User: How does this minibinder sit on its target, the leucine-responsive regulatory protein from Pseudomonadota?

Target: MEKKARLDRIDKKILEILSLDGRISYQKLSEQVNLTARPCLERVRLLERAGIIRGYSAIIELPEPEHAFVIQAQIALADHGQSQAAFEQEVRKTPEVLDCWLVGGSFDFLVRIGCRNMEHYRLLADNWLTSKKFRVDKIITLTELQVIKRT

Starting design: SNRYALEHLYDMLRIAKNGSSEEDKRKLREFIEALREILKEITVPRIRKFFEEALEYFEEVLKRLEQ

Computed backbone of the complex, before any changes:
Amino acid sequence: MEKKARLDRIDKKILEILSLDGRISYQKLSEQVNLTARPCLERVRLLERAGIIRGYSAIIELPEPEHAFVIQAQIALADHGQSQAAFEQEVRKTPEVLDCWLVGGSFDFLVRIGCRNMEHYRLLADNWLTSKKFRVDKIITLTELQVIKRT
Amino acid sequence: SNRYALEHLYDMLRIAKNGSSEEDKRKLREFIEALREILKEITVPRIRKFFEEALEYFEEVLKRLEQ
Repeated sequence: MEKKARLDRIDKKILEILSLDGRISYQKLSEQVNLTARPCLERVRLLERAGIIRGYSAIIELPEPEHAFVIQAQIALADHGQSQAAFEQEVRKTPEVLDCWLVGGSFDFLVRIGCRNMEHYRLLADNWLTSKKFRVDKIITLTELQVIKRT
Repeated sequence: SNRYALEHLYDMLRIAKNGSSEEDKRKLREFIEALREILKEITVPRIRKFFEEALEYFEEVLKRLEQ
């Protein structure tokens, strides 16, 4: 395992460029960071092996929306010490859950849930309501009415 | 305001499952009225459909609880 102790300015510029254009050629990338192609490639490969670049993906917009409806749920567990790990495990295996954050404040989790319709959400909520693995105290449901900005 | 009522969707599902008290019915009636008002504001068709389905469901629940 190769270890990269510190990012220099060239590494940071490479990461910035790749975050905007992951399909840039090494030749064009090297020109933008004022290196020849070989030193630039070596830096990128080191960043990849170090796990700083974890991968590349496409940004996809489907012709039909994948989710008709998105809910942001604020969830408080009734028994934090005993329920938290079980809830996290349930979230990880629940495909309807798009995002989940452990948060500070009045609630334990903020969860984005994508669903097709009300019946879809009811079935998910029923499952959590009757869980024997964790106990939910409170869910506040925030419905995404419109997306104003998305990064 | 009516949009704050949406925060209670999960609690309304608990009432649908387990509710029977007059307080539960009162909360459900208030939620249903809020849904009717919110539907007047929603312009995105898929979101409107979600709340139309929610309204139909909770109206049926209220009928059951009042009978």

Reply: It uses mainly its first and third helices. On helix 1, Glu7 pairs backbone to backbone with target Thr141, while Leu9, Tyr10, Leu13 and Arg14 lie across a target helix and strand. Helix 3 gathers Phe50, Ala54 and Phe58 around target Met118 and also reaches Phe69 and Leu145. All structures and shifts in binding here are computed predictions, unconfirmed by measurement. Each variant is compared with the parent sequence, meaning the best design so far.

User: What does F58W do?

Reply: It ranks lower. Phe58, on helix 3, rests against target Met118, and with tryptophan there is no reliable pose. The larger ring may not fit.

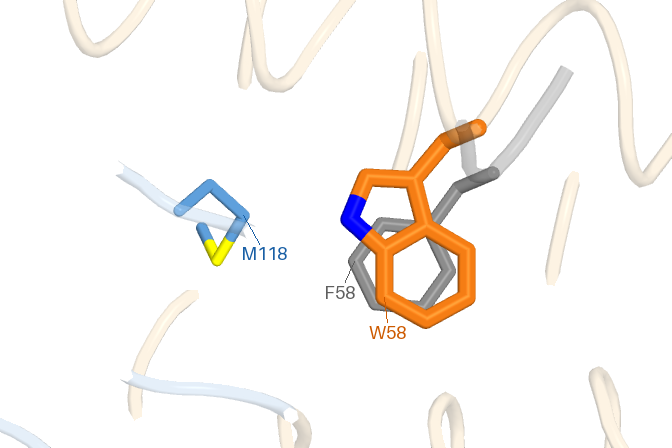
F58W beside target Met118, with the old side chain gray, the new one orange and target residues blue. The close-ups each come from a single predicted structure, whose polar contacts are dashed; the text follows the consensus of the predictions, so the two can differ.

User: And F50T, on the same helix?

Reply: This variant is a poorer predicted binder. Phe50 covers target Phe69, Asn117 and Met118, a largely nonpolar patch that threonine's hydroxyl may suit badly. The new pose is too uncertain to check that.

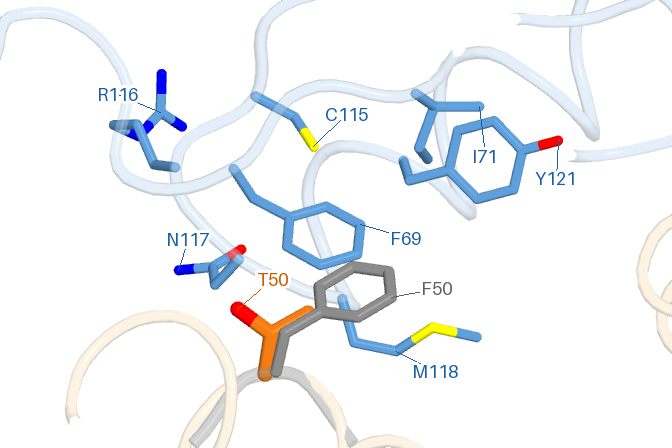
F50T laid onto the parent's pose, near target Phe69, Asn117 and Met118.

User: How does E53F fare?

Reply: It ranks lower. Glu53, on helix 3, hydrogen-bonds to the backbone of target Met118. Phenylalanine's side chain cannot do so, which may be why the variant has no dependable placement.

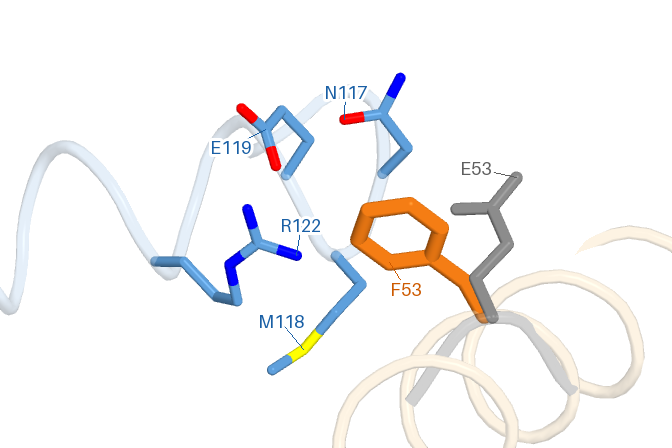
E53F laid onto the parent's pose, near target Met118 and Arg122.

User: What about Y10F, on helix 1?

Reply: It ranks about level, so the parent sequence stays. The ring still meets target Ala125, Leu129 and Ile139 but loses its hydrogen bond to the Leu129 backbone, suggesting that the hydroxyl adds little.

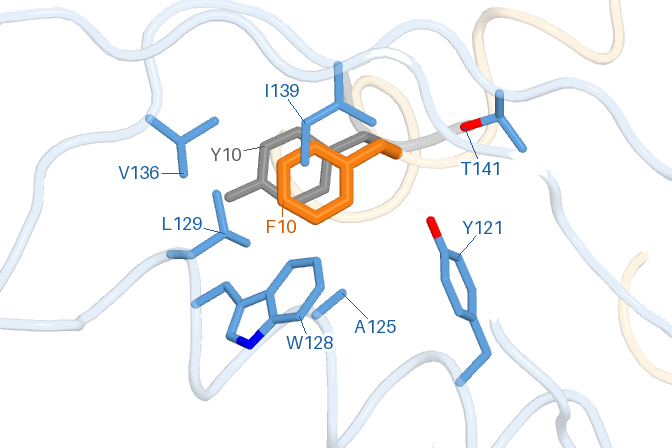
Y10F among target Ala125, Leu129 and Ile139.

User: What happens with F50V?

Reply: The rank is about the same, and Phe50 stays. Valine keeps target Phe69 and Met118 and trades Asn117 for Ala68. The binder shifts, its Leu9 moving from target Tyr121 to Phe69. Since valine is close to threonine in size, polarity seems the likelier trouble with F50T.

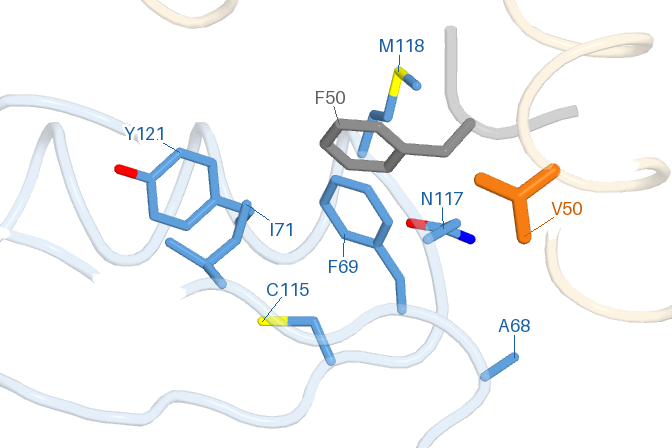
F50V near target Ala68, Phe69 and Met118.

User: And N18Y?

Reply: It is a far better predicted binder and becomes the parent sequence. Asn18, on helix 1, has no lasting target contact, and tyrosine only grazes target Leu129 and Thr130. Binder Tyr10 gains target Val136, while binder Arg3 loosens from Leu145. These small differences do not explain so large a gain.

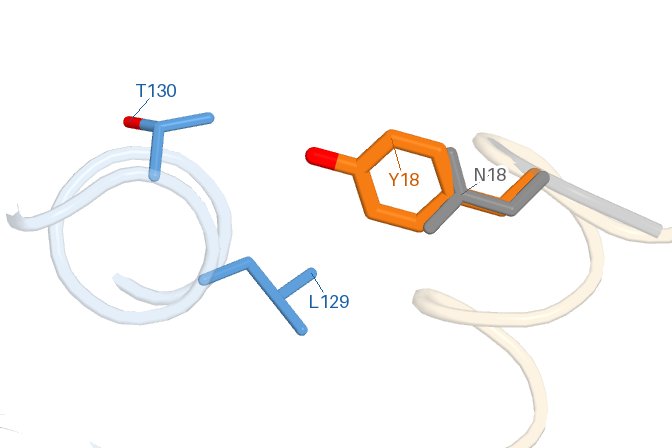
N18Y beside target Leu129 and Thr130.

User: What do Y10Q and I47M do together?

Reply: The pair ranks far lower. In the parent, Tyr10 lies against target Ala125, Leu129, Val136 and Ile139, and Ile47 on helix 3 meets target Leu145. No trustworthy pose emerges. Losing the ring is a plausible cause, but neither change is isolated.

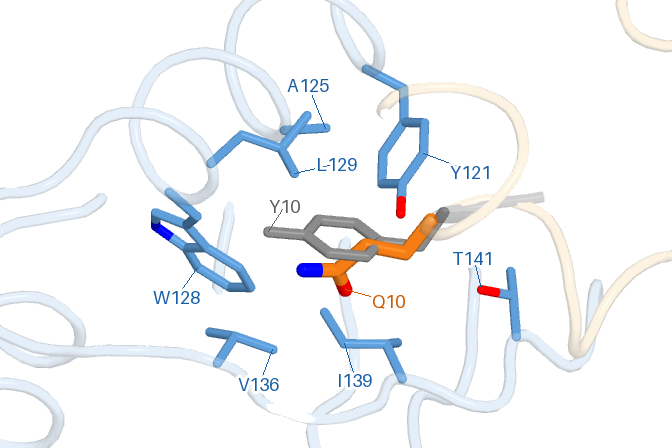
Y10Q laid onto the parent's pose, among target Ala125, Leu129, Val136 and Ile139.

User: How about E7M with K17R, both on helix 1?

Reply: That gives a poorer predicted binder. Glu7 touches target Ile140 and pairs with the Thr141 backbone, whereas methionine only skims that strand. Lys17 forms a salt bridge with target Asp126 and leans on Thr130, while arginine, despite its matching charge, holds neither. Either loss could matter.

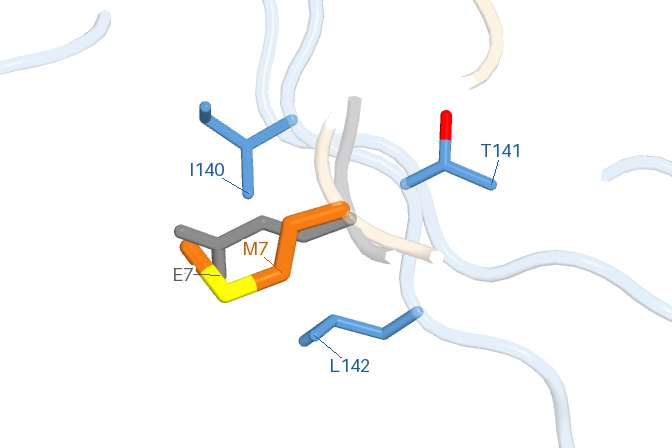
E7M along target Ile140, Thr141 and Leu142.

User: And K17Q alone?

Reply: It ranks lower. Neutral glutamine gives up the salt bridge to target Asp126 and just brushes Arg122. Binder Glu7 also loses its backbone bond to target Thr141, so the cost may reflect both the missing charge and altered seating.

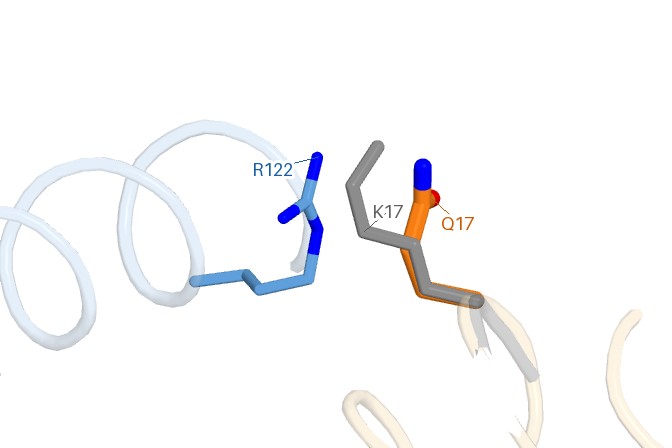
K17Q near target Arg122, with the old binder laid onto the new pose.

User: What does I47Y do?

Reply: It makes a poorer predicted binder. Tyrosine keeps isoleucine's contact with target Leu145 and adds Phe69 and Glu144. The contacts do not account for the drop, a reminder that touching more need not mean fitting better.

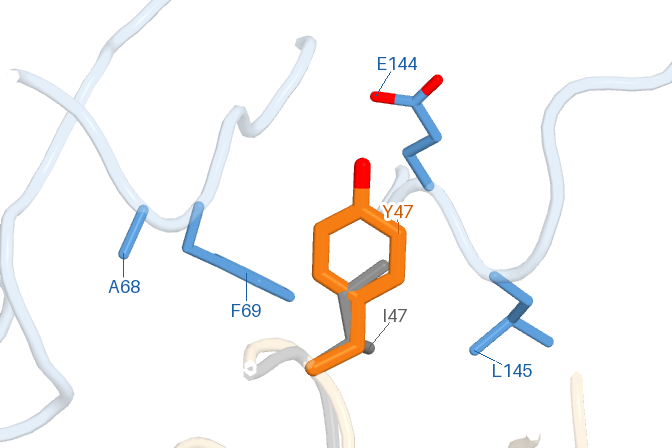
I47Y near target Phe69, Glu144 and Leu145.

User: What about R3L with H8F?

Reply: This variant ranks higher, and both changes carry forward. In the binder's opening loop, Arg3 hardly reaches target Leu145, whereas leucine settles against Thr143 and Leu145. On helix 1, His8 grazes target Ile140, and phenylalanine finds no regular partner. Elsewhere, binder Leu6 gains target Phe69, and binder Arg14 bonds to the backbone of Val136 and Asp137. Leucine's nonpolar packing looks the likelier contributor, but this pair cannot establish that.

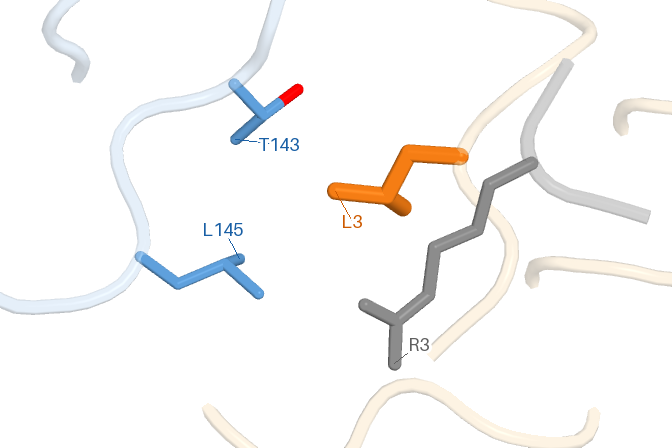
R3L beside target Thr143 and Leu145.

User: How does L13M compare?

Reply: It ranks far lower. Leu13, on helix 1, sits against target Tyr121 and Arg122, and the methionine variant cannot be placed with confidence. Both side chains are nonpolar, so leucine's branched shape may be what counts.

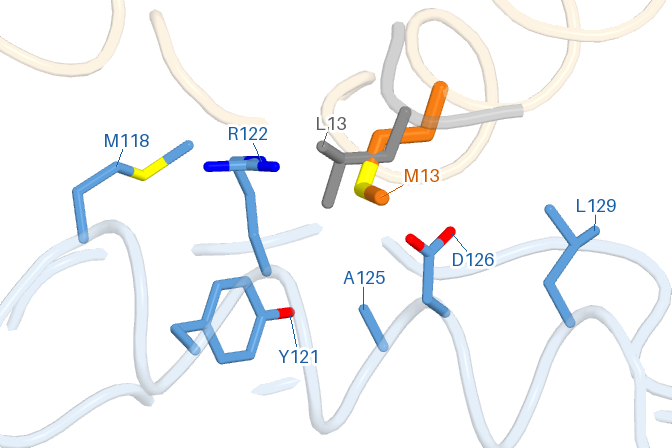
L13M near target Tyr121 and Arg122.

User: And Y10H with R14V?

Reply: The result is a poorer predicted binder. Of Tyr10's target partners, histidine retains only Ile139. Valine still touches target Leu129 but cannot make arginine's hydrogen bonds to the Val136 and Asp137 backbone. Both changes thin the contacts of helix 1, and their effects cannot be separated.

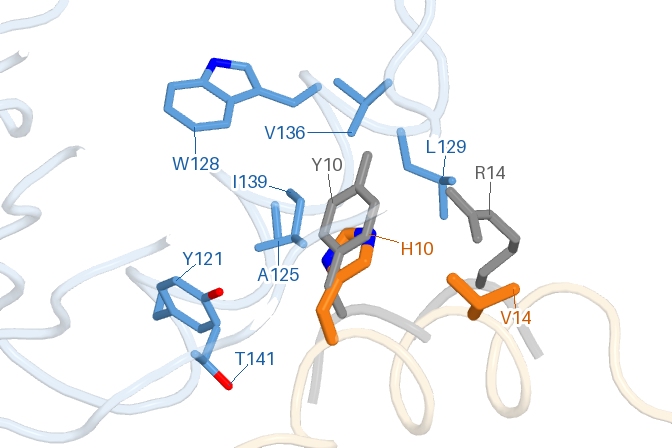
Y10H and R14V near target Leu129, Val136 and Ile139.

User: What does R14K do by itself?

Reply: It ranks lower. Lysine preserves the charge, the contact with target Leu129 and the bond to the Asp137 backbone, but loses the bond to Val136. Arginine's broad guanidinium group probably spans neighboring carbonyls better than a single amine can.

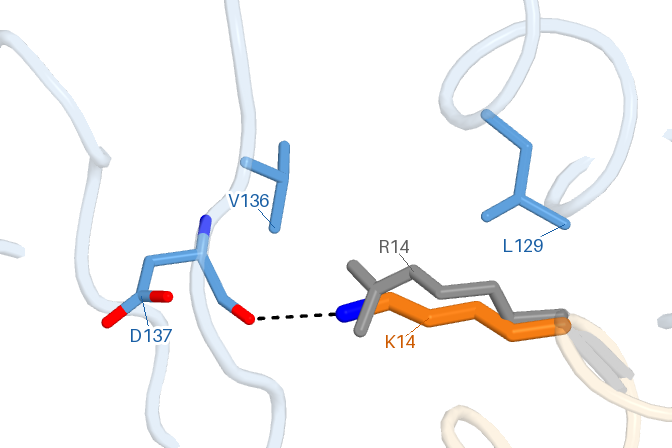
R14K beside target Leu129, Val136 and Asp137.

User: What about F51Y, on helix 3?

Reply: It is a better predicted binder and becomes the parent sequence. The ring stays against target Phe69, and the added hydroxyl hydrogen-bonds to Thr143. Binder Tyr10 also regains its bond to the target's Leu129 backbone. The gain plausibly comes from adding a polar contact without sacrificing packing.

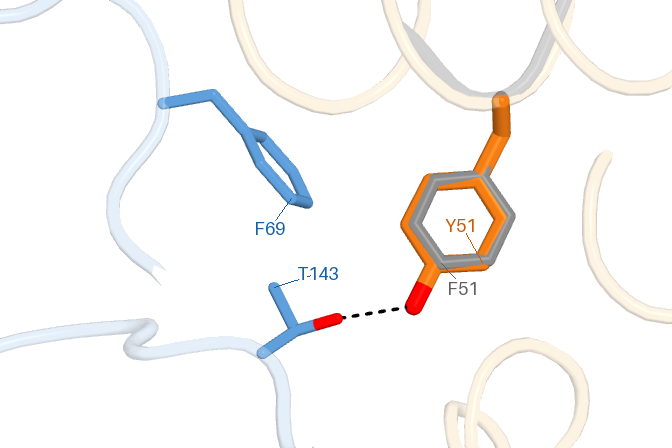
F51Y beside target Phe69 and Thr143.

User: How do Y10V and E53Q fare together?

Reply: They rank far lower. Valine lacks the reach of Tyr10 across the target patch around Leu129, and glutamine removes the charge from Glu53, which bonds to the target's Met118 backbone. With two changes and no reliable pose, the blame cannot be divided.

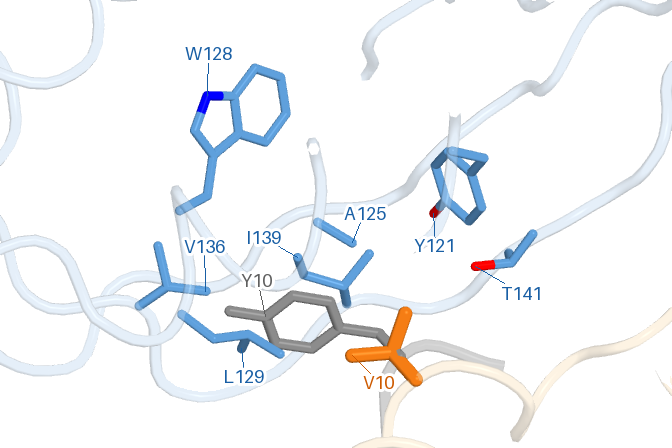
Y10V among target Ala125, Leu129, Val136 and Ile139.

User: And F58E?

Reply: It is a far poorer predicted binder. A carboxylate replaces the ring that rests on target Met118, and the pose becomes uncertain. Placing a charge against that nonpolar side chain is probably costly. Taken with F58W, this suggests that both size and chemistry matter here.

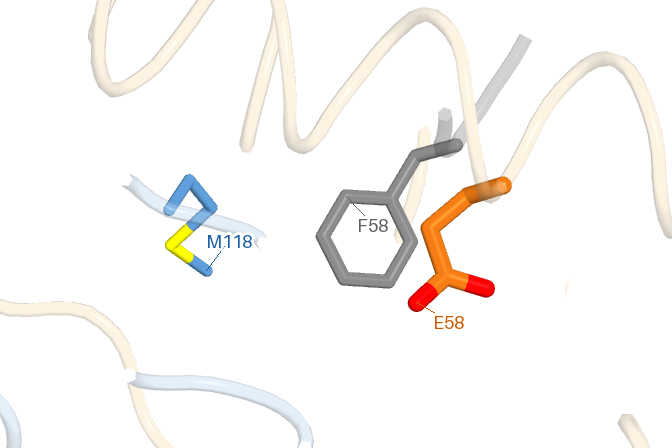
F58E beside target Met118.

User: What happens with L3E?

Reply: The variant ranks far lower. Leu3 lies against target Leu145, while glutamate keeps no stable contact. Binder Leu6 moves from target Phe69 to Thr141 and Thr143, and binder Tyr10 loses Ala125 and its bond to Leu129. A nonpolar residue in this loop may help seat helix 1.

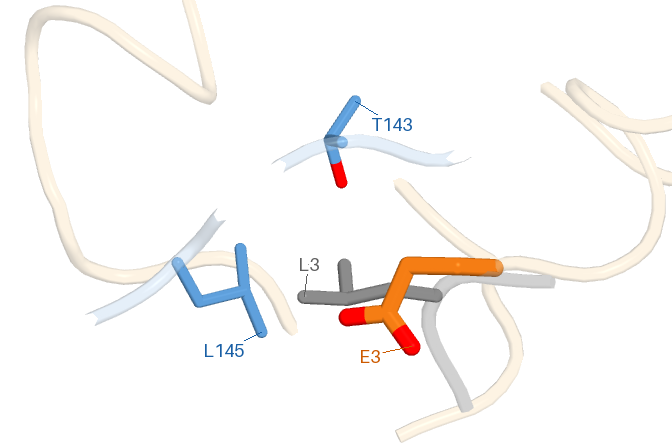
L3E near target Thr143 and Leu145.

User: What about F50I with F58S?

Reply: Together they make a far poorer predicted binder. Both parent rings meet target Met118, and Phe50 also covers target Phe69, Asn117 and Tyr121. The variant has no convincing pose. The tolerance of F50V in an earlier parent casts suspicion on the small, polar serine, though neither change is seen alone.

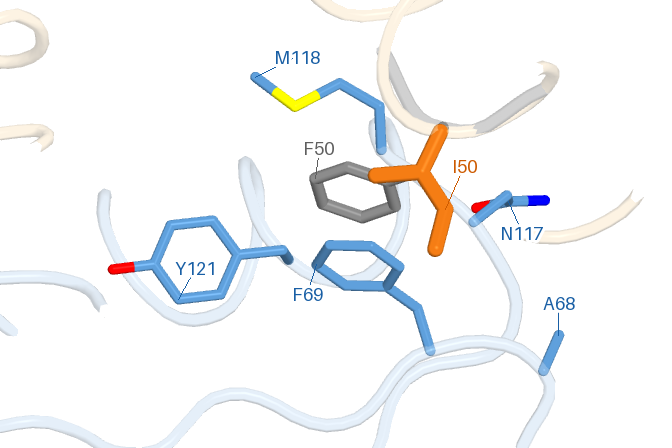
F50I laid onto the parent's pose, near target Phe69, Met118 and Tyr121.

User: Which design ranks highest overall?

Reply: The one carrying R3L, H8F, N18Y and F51Y, which is a far better predicted binder than the starting design.

Its sequence: SNLYALEFLYDMLRIAKYGSSEEDKRKLREFIEALREILKEITVPRIRKFYEEALEYFEEVLKRLEQ

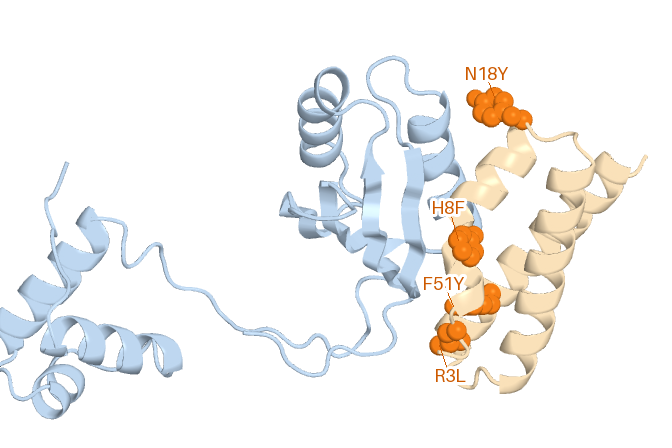
The whole final complex, with the target pale blue, the binder pale orange and the side chains that differ from the start as orange spheres.

User: What does this target want from a binder?

Reply: The predictions favor closely fitted nonpolar packing, supported by specific polar contacts. On helix 1, that means a tyrosine or phenylalanine ring at position 10 for target Ala125, Leu129 and Ile139, and leucine at 13 for Tyr121 and Arg122. Around these, they favor arginine at 14 for the target's Val136 and Asp137 backbone, lysine at 17 for Asp126, and intact backbone pairing between position 7 and Thr141. Tyrosine at 18 is strongly preferred to asparagine, for unclear reasons, and leucine at loop position 3 suits target Leu145.

On helix 3, they favor phenylalanine at 58 and a nonpolar residue at 50 against target Met118, with glutamate at 53 bonding to its backbone. Isoleucine at 47 and tyrosine at 51 suit the target surface around Phe69 and Thr143.

They argue against negative charge at binder positions 3 and 58, a small polar residue at 50, and bulkier rings at 47, 53 or 58. Even mild-looking substitutions such as L13M and R14K rank lower, so matching a side chain's general chemistry appears insufficient where its shape matters.